Q: The target is tubulin-specific chaperone A from Oomycota, with this sequence: MTERQFKIKVGTLRRVKKDLEYYAKEHQTQQAKIDKMRADGKDDYDIRKQEEVLVETETMLPDCQTRLKEAATDVSNFIDAHKDEVEPLESFKEAQELLAAIQ

The starting design is a 67-residue minibinder: QSNMTRSEKDREFLESLKIRFSRLEFYFKRLAALDGDDEADEAEDILDSIIEIVAEIVNFIKKFLAQ

Backbone model:
Amino acid sequence: MTERQFKIKVGTLRRVKKDLEYYAKEHQTQQAKIDKMRADGKDDYDIRKQEEVLVETETMLPDCQTRLKEAATDVSNFIDAHKDEVEPLESFKEAQELLAAIQ
Amino acid sequence: QSNMTRSEKDREFLESLKIRFSRLEFYFKRLAALDGDDEADEAEDILDSIIEIVAEIVNFIKKFLAQ
């Protein structure tokens, strides 16, 4: 039960971290595309449609950052409470790498 | 008791629900972009994320209806 609970929490942290990285990369890509469209003199309507995509990504970033903080805290608290049980698990190395990378 | 009108509660619920569906749509886009067998581990992670967000959406709706 403890091992399964730990694996689930580490999996959630891994996926939320990937989500944040993907949103941040997508935001940069979307901004660069808009900048290029403006430099190329593209139609205002097309630029506005692309800006709507950017706004959607920007809405998702604060949500994802909150979920990351919560997932990282949840993993850290579980380790503190169950240290002897989780330290020998394969997922423990992944958890430490994920937590270190978030810093 | 609550300082919010029924109309304001409904609006906040819908806005919050839209964010959750945007997360689900985002996972669909990522899943659709994968190239079959070469990315099976990534597909599994995305499907796990879909399972999580679907469960979250269901619980979110249930909590709203219980008010």

What does the site look like?

A: It is a helical surface. Binder helix 1 lies against the target's Y22, Y23 and M60, among its acidic D19, E56 and D63 and basic R67. Binder helix 2 turns acidic side chains toward the target's positive patch of R14, R15 and K18. All structures and binding effects here come from computation, not measurement.

Q: Is D45E/E52K bad news for binding?

A: Yes, predicted binding suffers badly. The binder's D45 forms salt bridges with target R14 and K18, while its E52 pairs with target R15 and hydrogen-bonds to T12. The mutant has no reliable pose. A lysine at 52 plausibly repels R15, but this pair alone cannot separate the two mutations.

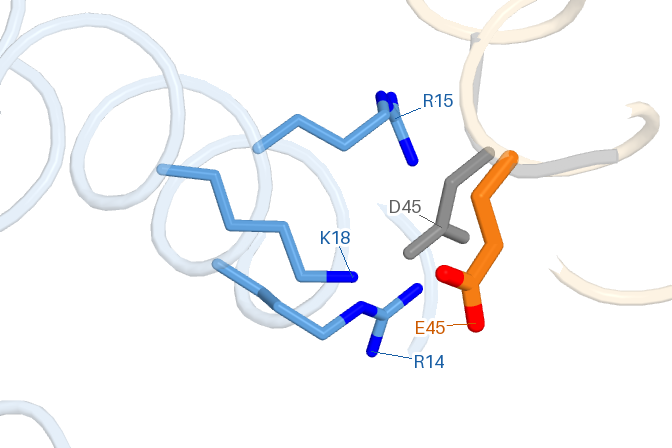
D45E laid onto the earlier design's pose, with the old side chain gray, the new one orange, and target R14, R15 and K18 blue. The close-ups each come from a single predicted structure, whose polar contacts are dashed; the text counts only contacts that most of the models share.

Q: Should R30K be considered a downgrade from the running best?

A: Yes, a large predicted downgrade. The binder's R30 forms a salt bridge with target D19 and rests against Y22; with lysine, the binder cannot be placed with confidence. The charge is unchanged, so arginine's broad, flat tip probably matters, being able to pair with an acid while lying against a ring.

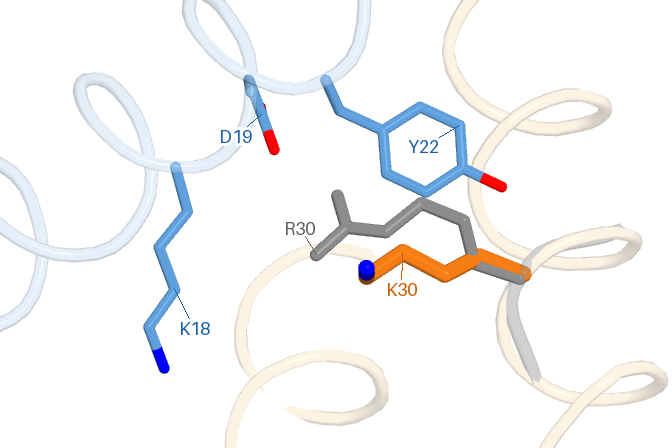
R30K laid onto the earlier design's pose, beside target K18, D19 and Y22.

Q: Does S22K improve affinity for the target?

A: Yes, computed affinity improves greatly, and this becomes the running best. On binder helix 1, S22 touches only target M60. Lysine keeps that contact and adds a salt bridge to target E56, so its length and positive tip seem to suit this acidic edge.

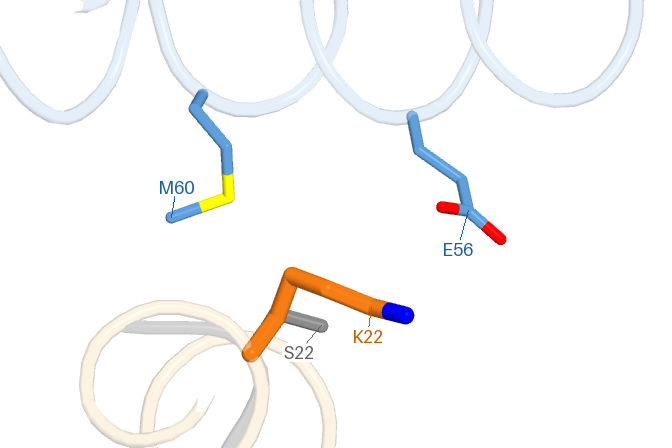
S22K with target E56 and M60.

Q: Can D45Q/S49D out-bind the running best?

A: No, it is predicted to fall far short. On binder helix 2, D45 pairs with target R14 and K18, and S49 hydrogen-bonds to target R15. No dependable pose emerges for the mutant. Glutamine removes a charge that suits the patch, and aspartate at 49 may crowd the binder's neighboring acids; either could be responsible.

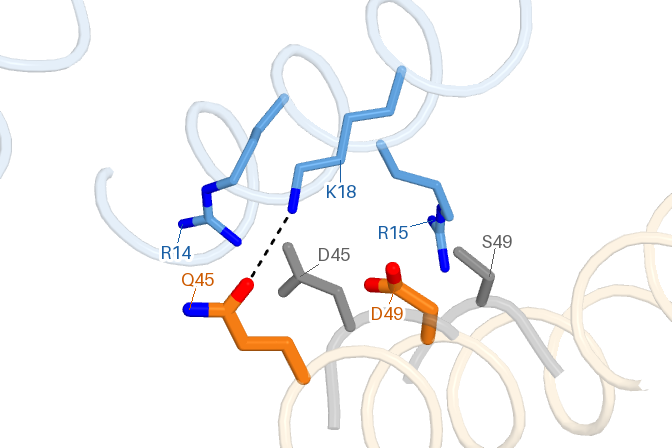
D45Q/S49D with target R14, R15 and K18.

Q: Is F26H/Y27D a gain or a loss for binding?

A: A heavy loss, by prediction. The binder's F26 nestles against target Y22, Y23 and M60, and its Y27 hydrogen-bonds to target D19 and R67. H26 keeps Y22 and bonds to D19, but loses the other packing. D27 gives up tyrosine's bonds and puts a negative charge beside D19, a likely penalty, though not an isolated one. Elsewhere, target R15 trades its hydrogen bond with binder S49 for a salt bridge with D45.

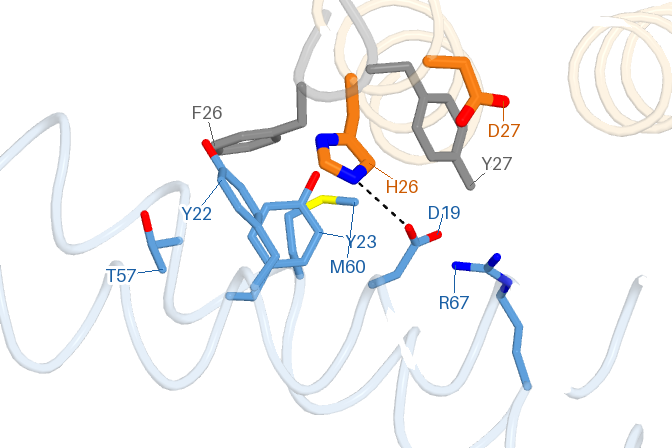
F26H/Y27D with target D19, Y22, Y23, M60 and R67.

Q: Choose one label for S16G/K22G: beneficial, detrimental or neutral.

A: Strongly detrimental in the model. The binder's S16 has no lasting target contact, but its K22 engages target E56 and M60. The mutant finds no convincing pose. Glycine removes that side chain, and both glycines may also loosen helix 1.

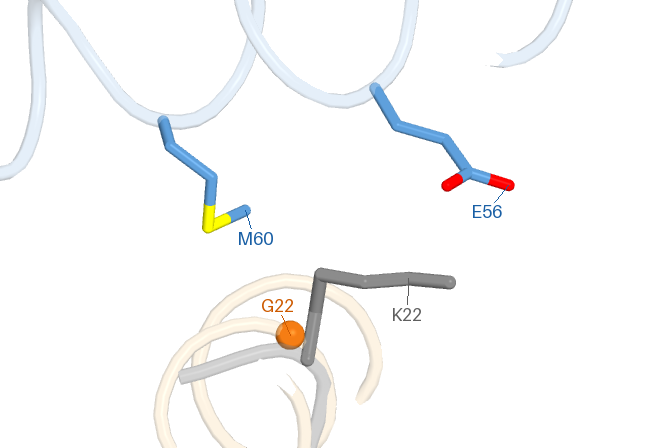
K22G with target E56 and M60.

Q: Is E42W bad news?

A: Yes, expected binding suffers severely. E42, on binder helix 2, forms a salt bridge with target K18, and the mutant's placement is uncertain. A bulky aromatic ring may fit poorly beside this charged patch.

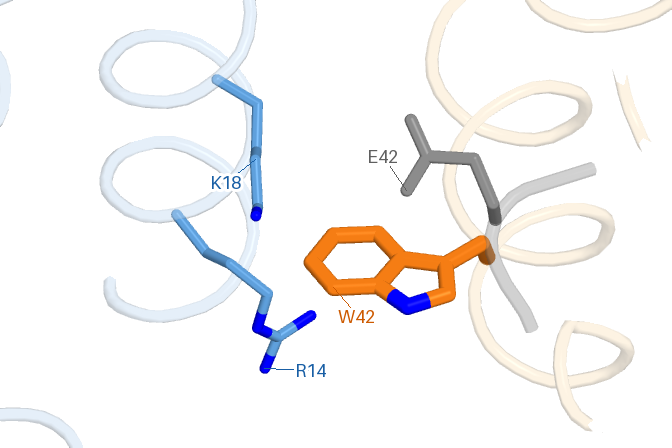
E42W with target R14 and K18.

Q: Would I19H/K29F count as a downgrade?

A: Yes, a steep one in the predictions. On binder helix 1, I19 sits against target T59, M60 and D63, while K29 only grazes target Y22. The mutant has no trustworthy pose. Polar histidine may be a poor substitute for isoleucine against methionine, but K29F could contribute too.

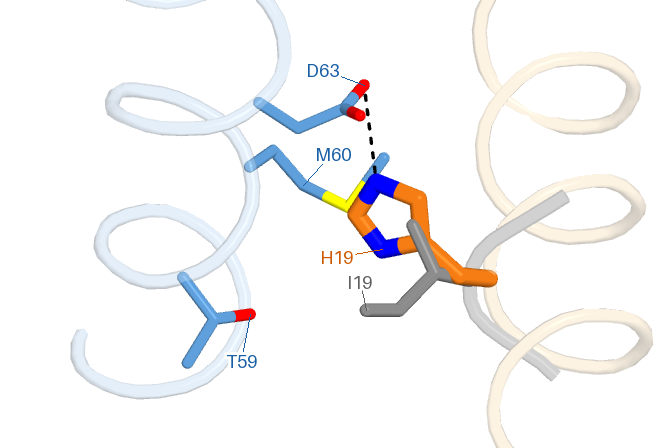
I19H with target T59, M60 and D63.

Q: Does F26D/D48I improve affinity?

A: Yes, modelled affinity improves, and both mutations join S22K in the running best. The binder's D26 loses phenylalanine's contact with target M60, but stays against Y22 and Y23 and adds a hydrogen bond to Y23. Its I48 leans on target R15, as D48 did. Binder D45 also gains a salt bridge to R15, while S49 loses its hydrogen bond there and K22 its bridge to target E56. The new bonds may outweigh those losses, but neither mutation can be credited alone.

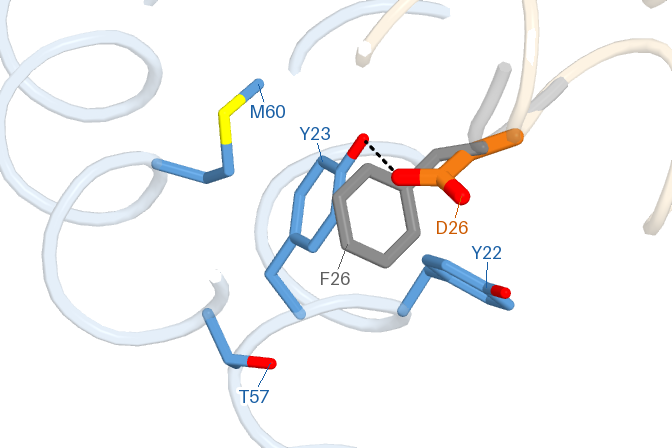
F26D with target Y22, Y23, T57 and M60.

Q: Can R30H out-bind the running best?

A: No, computed binding falls well short. Histidine at binder position 30 still touches target Y22, but the salt bridge to D19 is gone. Since lysine also fares badly, the position seems to need arginine's charge, reach and shape together.

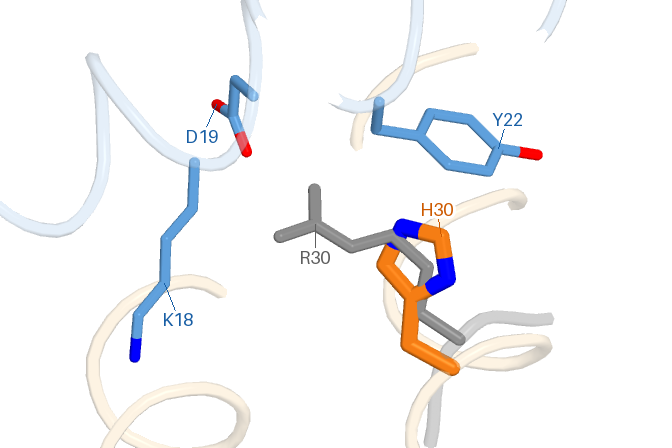
R30H with target K18, D19 and Y22.

Q: Is I46L/L47K a gain or a loss?

A: A predicted gain, and both mutations are carried forward. Neither position on binder helix 2 holds a steady target contact, before or after. Elsewhere, binder I19 loses touch with target T59, and binder E42 loses its bridge to target K18. The contacts do not explain the gain, though they suggest that bridge is dispensable.

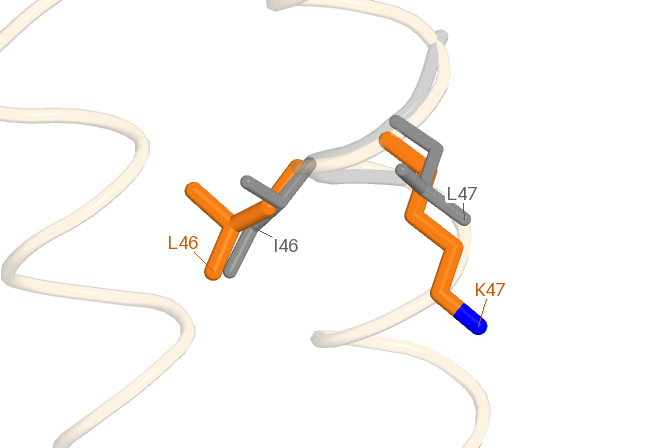
I46L/L47K, with no target residue close enough to draw.

Q: Which label fits Q1S/D38E: beneficial, detrimental or neutral?

A: Neutral, as computed, so the running best stays. Both positions lie in binder loops, and neither the old nor the new side chains make lasting contact with the target.

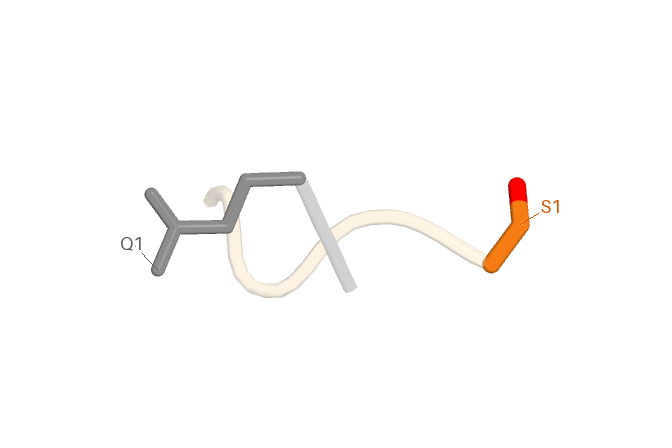
Q1S, with the old binder laid onto the new pose and no target residue near enough to draw.

Q: Is D45E on its own bad news?

A: No, predicted binding is about the same, and D45 stays. The binder's aspartate bridges to target R14, R15 and K18; glutamate keeps R14 and R15, apparently enough. That points to E52K as the likelier problem in D45E/E52K, although the surrounding design has since changed.

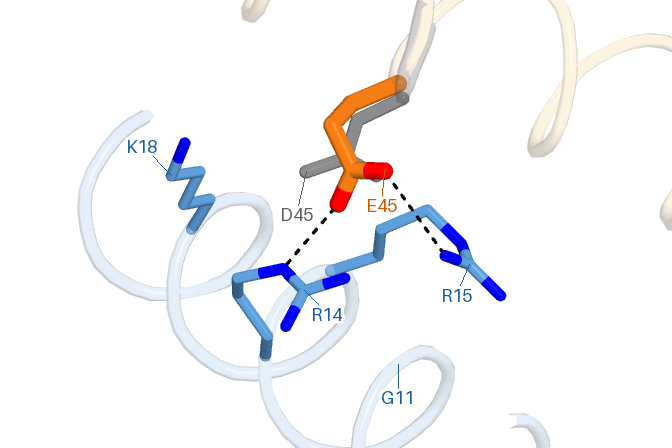
D45E with target G11, R14, R15 and K18.

Q: Is E15L/L34T a downgrade from the running best?

A: No, the model makes it essentially a lateral move, and it is not kept. Binder position 15 is on helix 1 and 34 is in a loop, and neither engages the target steadily in either form.

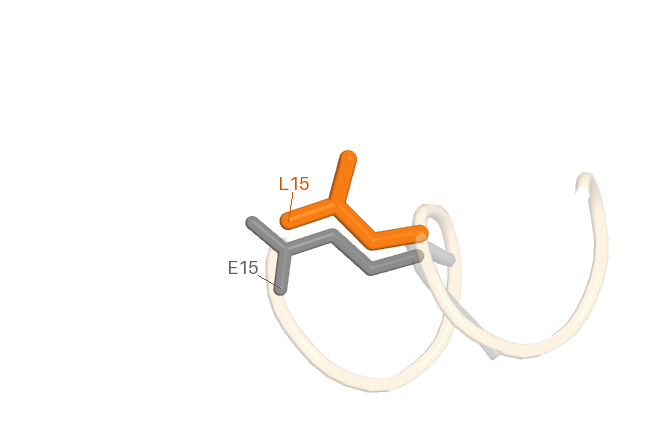
E15L from E15L/L34T, with no target residue within drawing range.

Q: Does E15L/F64Y improve affinity?

A: No, expected affinity is about steady, and the running best is unchanged. Binder position 15 again makes no lasting target contact, nor does 64 on helix 2, with or without tyrosine's hydroxyl.

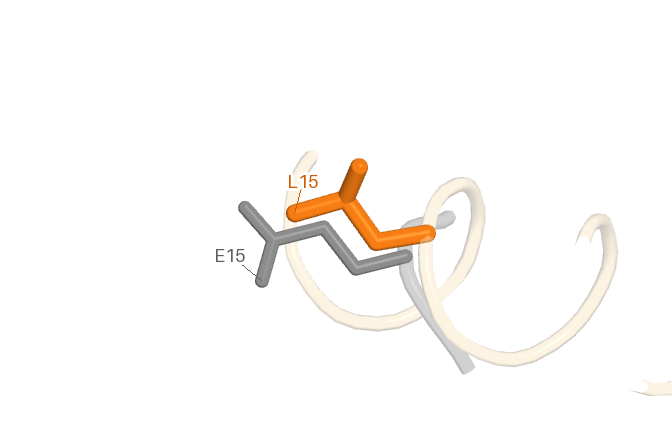
E15L from E15L/F64Y, with no target residue close enough to show.

Q: Can L14A/F60L out-bind the running best?

A: No, the prediction is roughly a tie, so it is not adopted. The mutations shrink a hydrophobic side chain on each binder helix. Neither position has a steady target contact before or after, which may be why little changes.

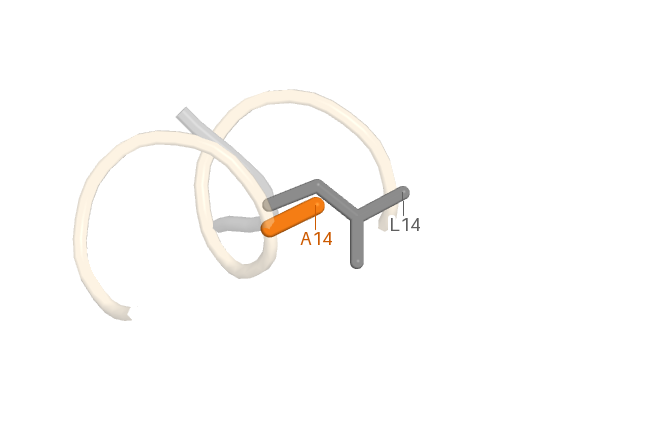
L14A, with no target residue near enough to appear.

Q: Which design is best overall?

A: The one carrying S22K/F26D/I46L/L47K/D48I. It is predicted to bind far better than the start, with a confidently modelled interface: QSNMTRSEKDREFLESLKIRFKRLEDYFKRLAALDGDDEADEAEDLKISIIEIVAEIVNFIKKFLAQ

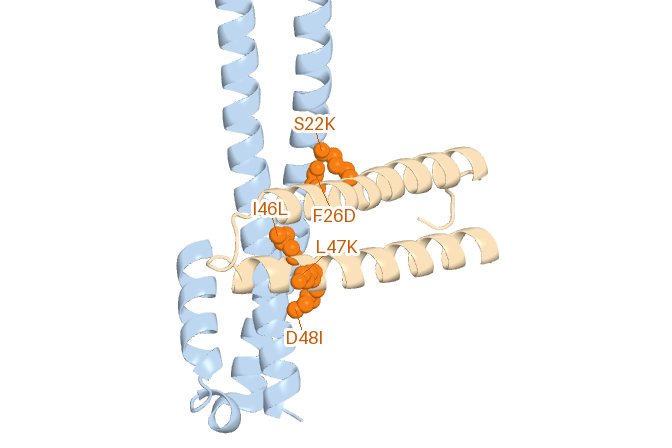
The whole final complex, with the target pale blue, the binder pale orange and the side chains that differ from the start as orange spheres.

Q: What does this target want from a binder?

A: On binder helix 1, the predictions favor arginine at 30, pairing with target D19 and lying against Y22, and lysine at 22, reaching target E56 and M60 even without a lasting salt bridge. Single mutations support both. Paired mutations suggest, less firmly, a hydrophobic side chain at 19 against target M60 and tyrosine at 27 bonding to target D19 and R67. Position 26 meets target Y22 and Y23, where aspartate can supply a hydrogen bond. Binder R23 also rests on target M60 and R67, but is untested.

On helix 2, they favor acids facing the target's R14, R15 and K18: aspartate or glutamate at 45 and glutamate at 52, with room for isoleucine at 48 against R15.

They disfavor lysine or histidine at binder position 30 and tryptophan at 42. On the weaker evidence of pairs, they also argue against histidine at 19, glycines at 16 and 22, an acid at 27, glutamine at 45 with aspartate at 49, and a positive charge at 52.